# Mutating a minibinder against a Tsi6 domain-containing protein

The target, a Tsi6 domain-containing protein from Agarivorans (possibly one domain of it): MNYSKLSASSGLALVEFSKKNISSIEEAIYDSILAQLTFISDEAKQGRNPRTSLPKGKTFTYGVLASRNFASPEELKLKGLLDEVTSHLYPEDYQ

The starting 70-residue binder: MKEKKYKERYEELFEMFVEHREELLEKLKKQGYLSKKERRFLEEIDIFLANKDEVEKTGDYESAVFFASQ

The two are predicted to dock like this:
Amino acid sequence: MNYSKLSASSGLALVEFSKKNISSIEEAIYDSILAQLTFISDEAKQGRNPRTSLPKGKTFTYGVLASRNFASPEELKLKGLLDEVTSHLYPEDYQ
Amino acid sequence: MKEKKYKERYEELFEMFVEHREELLEKLKKQGYLSKKERRFLEEIDIFLANKDEVEKTGDYESAVFFASQ
Repeated sequence: MNYSKLSASSGLALVEFSKKNISSIEEAIYDSILAQLTFISDEAKQGRNPRTSLPKGKTFTYGVLASRNFASPEELKLKGLLDEVTSHLYPEDYQ
Repeated sequence: MKEKKYKERYEELFEMFVEHREELLEKLKKQGYLSKKERRFLEEIDIFLANKDEVEKTGDYESAVFFASQ
């Protein structure tokens, strides 16, 4: 896992999602994704794999949230930032 | 966000994930496969849904909502 790239990509997504500037996205969705990105960024900065740092019963859901709720061109730009995070979080899943 | 809203938000997320799970399973039934990302979504959803009893037992809806799991 490339922790530097994971930290950089999650940090960039954090900045953009923190703006909360797309009114069609519910605040609960913003807040959940922000919390997940913060966790990923903090773990990556410490050189820890966020996937193994998850508490029991927890999972990353930002991909599902984006898949169900992001459709407009501006929303898909945000989804693209999340896709970049996922490419470094789950490198084995990328073609 | 106010704590009393977190239970309602958790319930909304739970229903959304139930719906998405059903859609993915129907897609699998119709086309016989899911992509790697879609299979991971099912795994993540199943983990989230299975945690409901623990969330209700502890009352920690804020942690559940923000992580969406967290």

The target's site is mostly helical, spanning Glu26 to Gln36, Leu54 to Asn69 and several residues nearer the C-terminus. All structures and binding changes here are computed, and none has been checked by experiment.

Each step mutates the current lead, initially the starting binder, and is compared with it.

## Step 1

What does changing methionine 16 to glutamine, in helix 1, do?

It is predicted to boost binding, and becomes the current lead. Methionine rests against the target's Leu65 and Arg68, whereas glutamine hydrogen-bonds to Asn69 and, through backbone, to Arg68. An amide probably suits this polar patch.

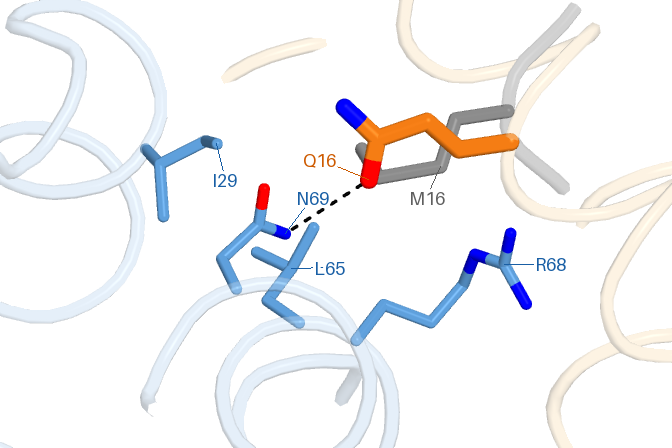
Methionine 16 to glutamine, with the old side chain gray, the new one orange and target Ile29, Leu65, Arg68 and Asn69 blue. Dashes in these pictures mark polar contacts in a single prediction; only those that persist from model to model count as bonds in the text.

## Step 2

What about glutamine 16 to tryptophan?

A far weaker binder is expected, so glutamine stays. No reliable complex emerges. Tryptophan may be too bulky where glutamine bonds to the target's Arg68 and Asn69.

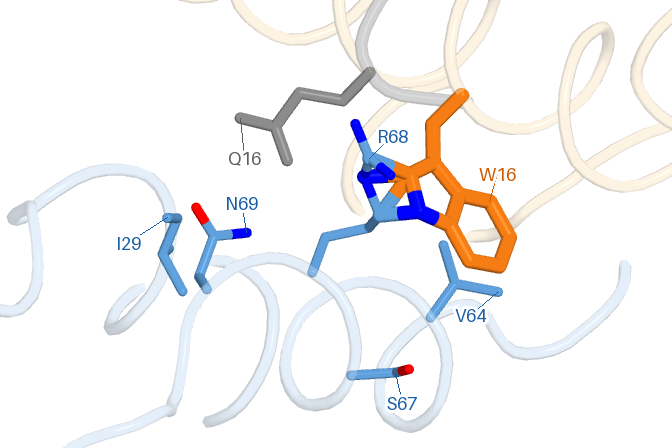
Glutamine 16 to tryptophan, near target Val64, Arg68 and Asn69.

## Step 3

How does lysine 36 to asparagine, in helix 2, fare alongside phenylalanine 67 to histidine, in the terminal loop?

The pair is predicted to diminish binding sharply and is dropped. The lysine touches target Asp93, and the phenylalanine sits among target Gln36, Phe39, Leu54 and Phe60. The variant cannot be placed with confidence, and neither mutation can be blamed individually.

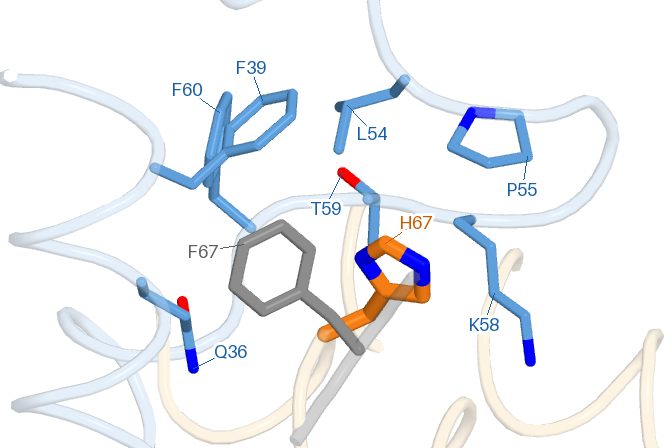
Phenylalanine 67 to histidine, overlaid on the earlier pose, near target Gln36, Phe39, Leu54 and Phe60.

## Step 4

What follows from isoleucine 45 to arginine, in helix 2?

This is expected to reduce affinity greatly and is discarded. Isoleucine lies against the target's Val64, while arginine yields no dependable binding geometry. A long, charged side chain probably fits this nonpolar spot poorly.

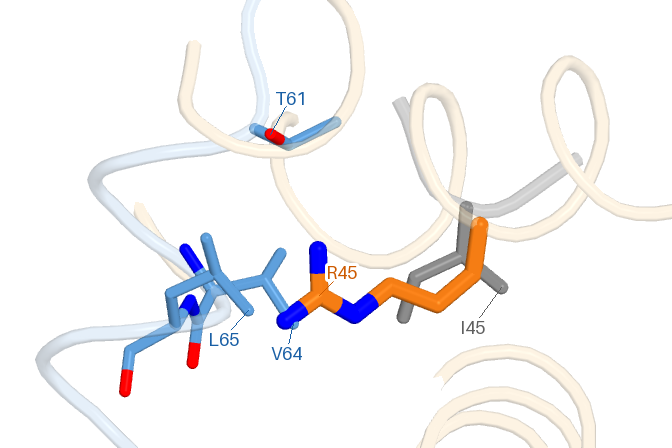
Isoleucine 45 to arginine, overlaid on the earlier pose, near target Thr61, Val64 and Leu65.

## Step 5

What is the effect of glutamate 44 to serine, in helix 2?

Serine is predicted to diminish binding severely, so glutamate remains. Glutamate only grazes target Thr59, Phe60, Val64 and Tyr90, whereas serine hydrogen-bonds to the Phe60 backbone. The binder's Gln16 loses its bond to target Arg68, but these contacts hardly explain so large a drop.

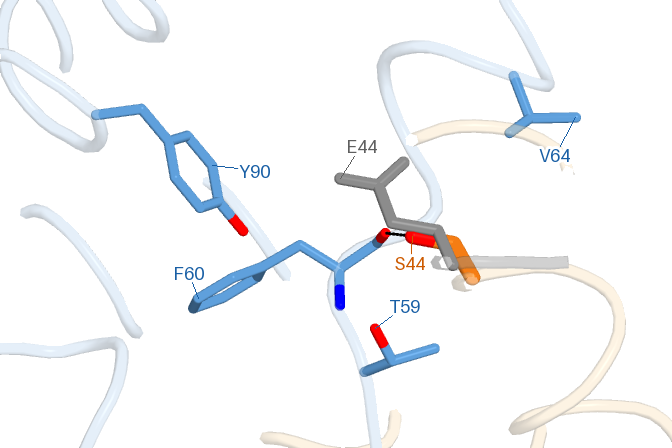
Glutamate 44 to serine, near target Thr59, Phe60, Val64 and Tyr90.

## Step 6

What happens on changing phenylalanine 41 to aspartate, also in helix 2?

The result is expected to be a stronger binder and becomes the current lead. The ring covers target Gly63, Val64 and Ser67; aspartate keeps the Val64 contact and hydrogen-bonds to Ser67. The binder's Phe48 also reaches target Thr61, though its Gln16 loses both hydrogen bonds. A smaller polar residue may let the helix settle better.

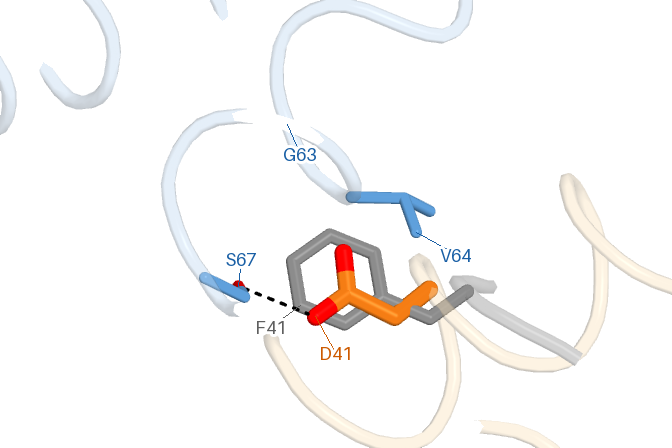
Phenylalanine 41 to aspartate, near target Gly63, Val64 and Ser67.

## Step 7

How does histidine 20 to tyrosine, in helix 1, compare?

Predicted binding is essentially unchanged, and histidine stays. Tyrosine gives up a hydrogen bond to the target's Arg68 but spreads across Val64, Ser67 and Arg68, apparently an even trade.

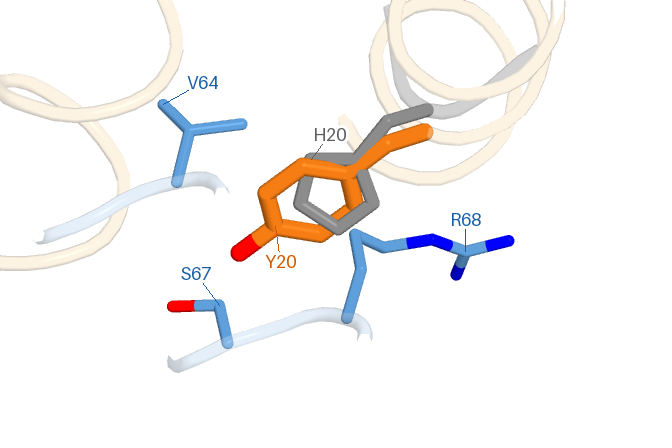
Histidine 20 to tyrosine, near target Val64, Ser67 and Arg68.

## Step 8

What does lysine 36 to proline do?

Affinity is expected to hold steady, and the lysine is kept. Proline still touches target Asp93 but cannot make lysine's hydrogen bond to its backbone, suggesting that this bond contributes little.

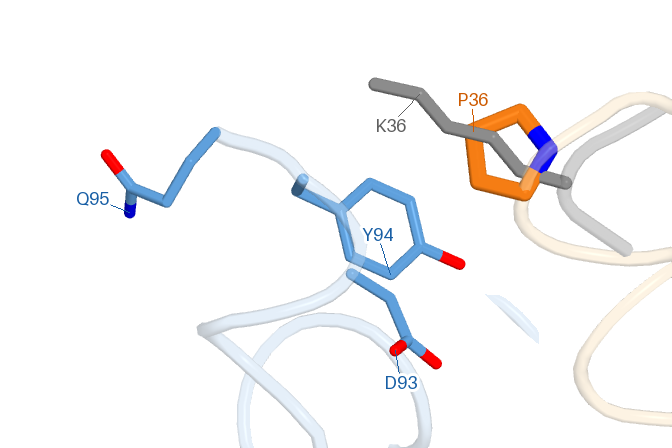
Lysine 36 to proline, near target Asp93, Tyr94 and Gln95.

## Step 9

What if leucine 13 to phenylalanine accompanies histidine 20 to tyrosine, both in helix 1?

Together they are expected to enhance affinity, and both enter the current lead. Leucine merely brushes target Leu65, while phenylalanine nestles among Ala28, Ile29, Ser32 and Leu65. Tyrosine sits as in step 7. The binder's Arg9 gains salt bridges to target Glu27 and Asp31, and its Gln16 regains Asn69. Since tyrosine alone is neutral, the fuller packing at 13 probably helps, perhaps in concert with it.

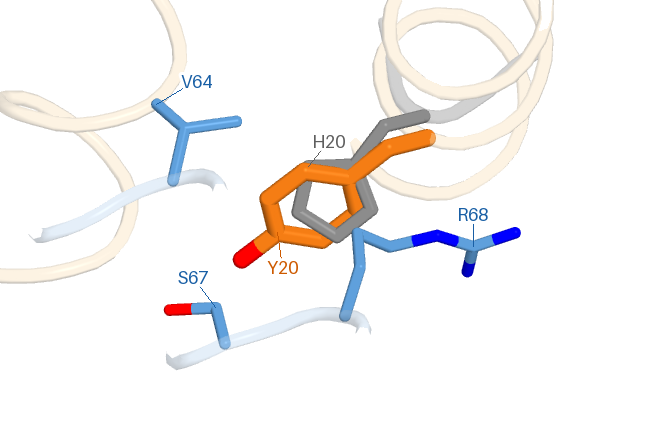
Histidine 20 to tyrosine, near target Val64, Ser67 and Arg68.

## Step 10

What comes of arginine 9 to alanine, in helix 1?

Little change in binding is predicted, so arginine stays. Alanine loses the salt bridges to target Glu27 and Asp31 and scarcely reaches Ala28. Water may compete for these charges, making the bridges worth little.

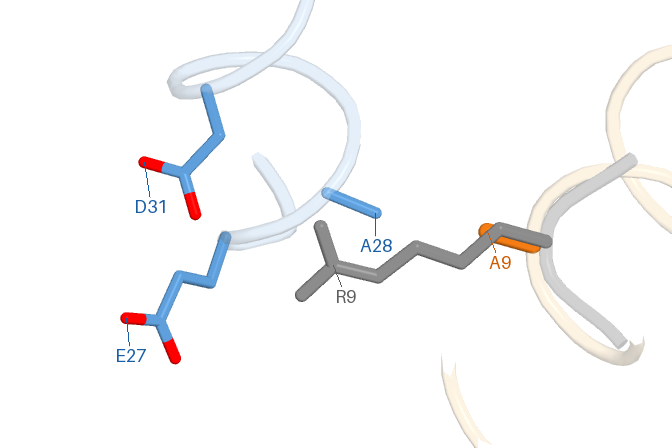
Arginine 9 to alanine, near target Glu27, Ala28 and Asp31.

## Step 11

How does asparagine 51 to glutamine, in helix 2, turn out?

It is expected to bind about equally well and is not adopted. Asparagine touches target Gly57; the longer glutamine hydrogen-bonds to that residue's backbone and to Lys58. Bonds to a loop may barely repay the flexibility they cost.

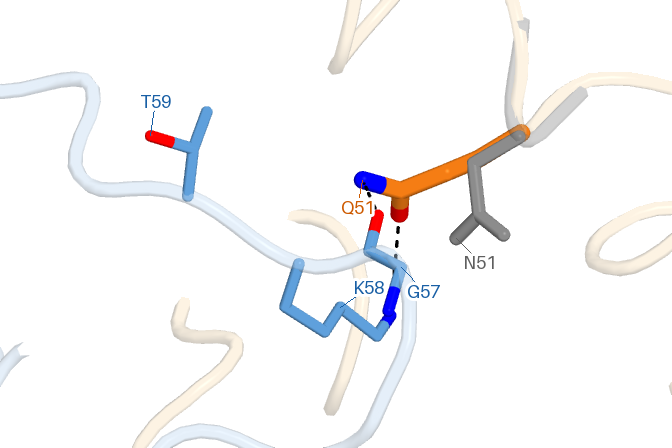
Asparagine 51 to glutamine, near target Gly57, Lys58 and Thr59.

## Step 12

And glutamate 44 to tyrosine?

A much weaker binder is expected, and glutamate is retained. Tyrosine keeps the contact with target Thr59 and adds packing and a hydrogen bond with Tyr90, so the contacts do not explain the loss. With serine also unfavorable, the charge or shape of glutamate may matter.

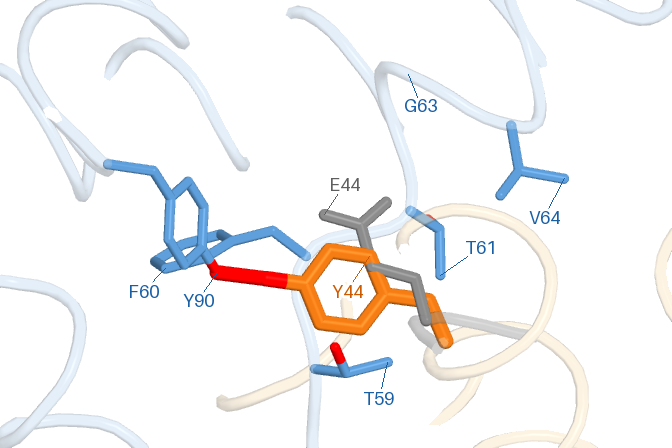
Glutamate 44 to tyrosine, near target Thr59, Phe60 and Tyr90.

## Step 13

What results from tyrosine 20 to aspartate?

The mutation is predicted to diminish binding and is set aside. Aspartate forms a salt bridge with target Arg68 but abandons Val64 and Ser67, while the binder's Glu23 loses its own bridge to Arg68. A ring seems more useful here than another acid competing for that arginine.

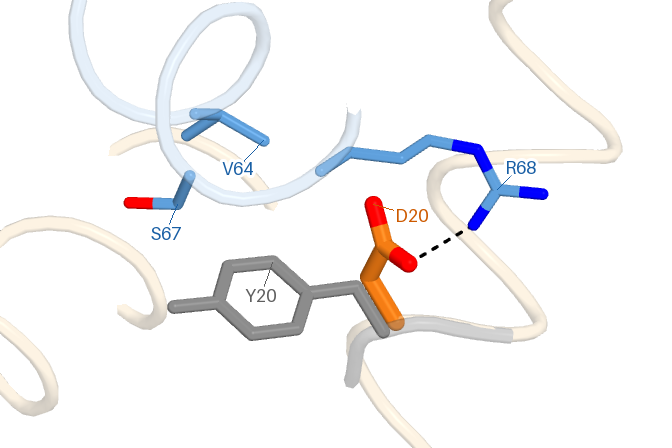
Tyrosine 20 to aspartate, near target Val64, Ser67 and Arg68.

## Step 14

How do phenylalanine 13 to tyrosine and aspartate 41 to histidine perform together?

They are expected to reduce affinity substantially, so neither is kept. Tyrosine hydrogen-bonds to the backbone of target Ala28 and Ile29 but packs only against Ile29 and Leu65. Histidine touches target Gly63 and Val64 without bonding to Ser67. Either a buried hydroxyl or the return of a ring at 41 could be responsible.

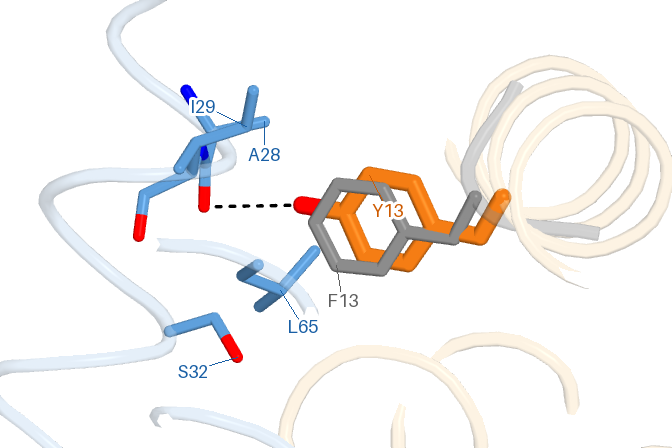
Phenylalanine 13 to tyrosine, near target Ala28, Ile29, Ser32 and Leu65.

## Step 15

What about asparagine 51 to glutamine with phenylalanine 66 to isoleucine, in the terminal loop?

This pair is expected to give a weaker binder and is dropped. Glutamine again reaches target Gly57 and Lys58, but isoleucine only skims Asp31, Ser32 and Ala35, where phenylalanine rests. Glutamine alone is neutral, so losing the ring is the likelier cause.

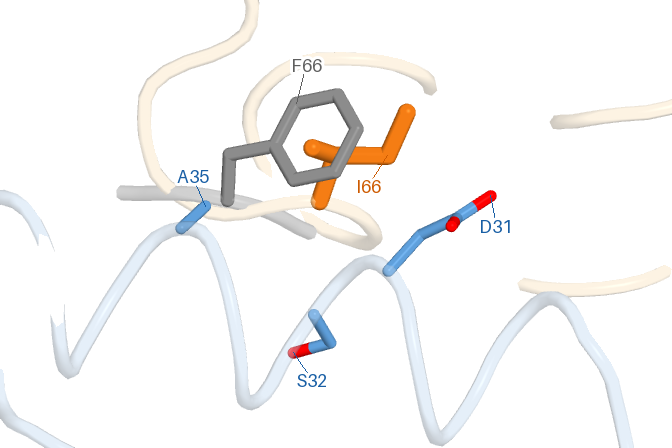
Phenylalanine 66 to isoleucine, near target Asp31, Ser32 and Ala35.

## Step 16

What happens with phenylalanine 13 to isoleucine plus phenylalanine 67 to valine?

Predicted affinity stays level, and the current lead stands. Isoleucine retains only target Leu65. Valine keeps target Gln36, Leu54 and Phe60, trading Phe39 and Lys58 for Thr61. Smaller nonpolar residues appear tolerated, although opposing effects could be canceling.

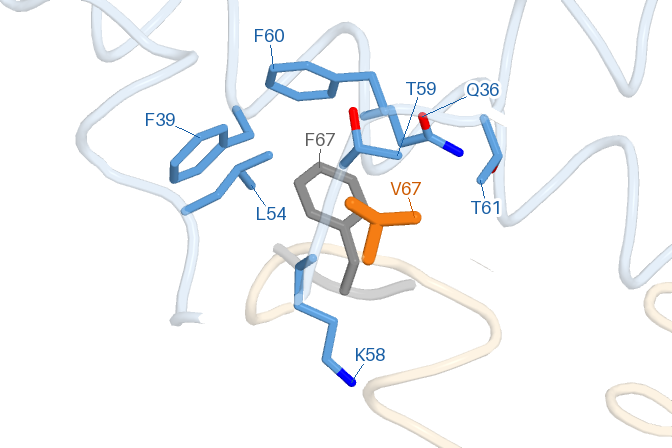
Phenylalanine 67 to valine, near target Gln36, Leu54, Phe60 and Thr61.

## Step 17

What do lysine 37 to glutamate, in helix 2, and phenylalanine 67 to alanine do together?

They are predicted to boost binding and form the new current lead. Lysine pairs with target Asp83 but lies near the like-charged Lys79. Glutamate reverses this, bridging to Lys79 while near Asp83, and adds a hydrogen bond to Ser67. Alanine makes no lasting contact, but the binder's Phe66 now meets target Gln36, Leu54, Lys58 and Phe60, apparently filling the vacancy. Either mutation, or both, could account for the gain.

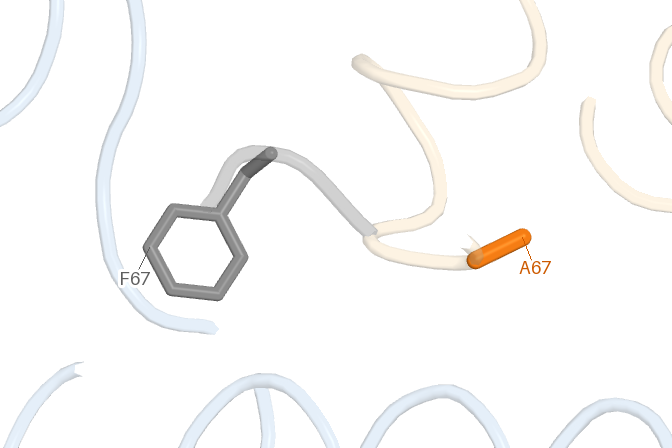
Phenylalanine 67 to alanine, with the old binder overlaid on the new pose and no target residue near enough to draw.

## Step 18

What is the effect of glutamine 70 to asparagine, at the binder's C-terminus?

No real shift in affinity is expected, and glutamine stays. Neither amide holds a persistent contact with the target, which probably explains the indifference.

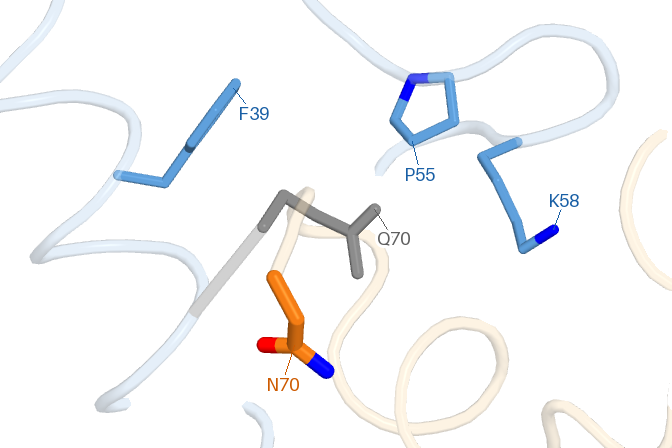
Glutamine 70 to asparagine, with target Phe39, Pro55 and Lys58.

## The overall best design

The design from step 17, with Phe13, Gln16, Tyr20, Glu37, Asp41 and Ala67, has a confidently modelled interface and is expected to be a far stronger binder than the start.

Its sequence: MKEKKYKERYEEFFEQFVEYREELLEKLKKQGYLSKEERRDLEEIDIFLANKDEVEKTGDYESAVFAASQ

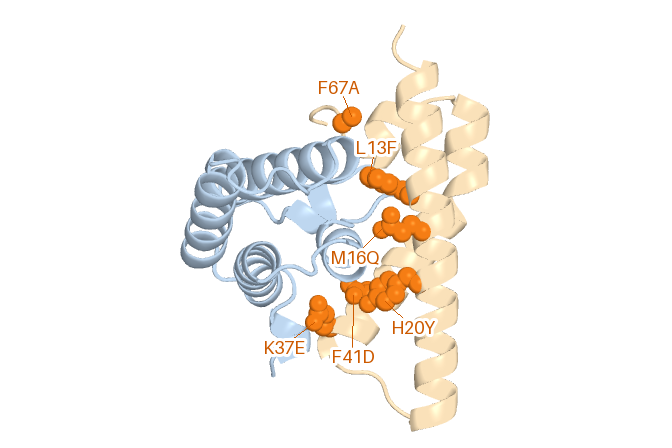
The final complex, with the target pale blue, the binder pale orange and side chains that differ from the start as orange spheres.

## What this target wants

The predictions favor nonpolar packing around the target's Val64 and Leu65, supplied by the binder's Phe13, Ile45 and unmutated Phe17. They favor a ring at binder position 20, against target Arg68, and probably at 66, which ends up beside target Leu54 and Phe60. Position 67 can then be small.

Around this core, the predictions favor polar binder residues: glutamine at 16 toward target Asn69, aspartate at 41 toward Ser67, and glutamate at 44 beside Thr59. Glutamate at 37, toward target Lys79, is supported only together with Ala67. Binder positions 9, 36, 51 and 70 each tolerate a substitution.

The models argue against tryptophan at 16, aspartate at 20, serine or tyrosine at 44 and arginine at 45, and against pairing Asn36 with His67 or Tyr13 with His41. An added hydrogen bond or salt bridge does not by itself ensure stronger predicted binding.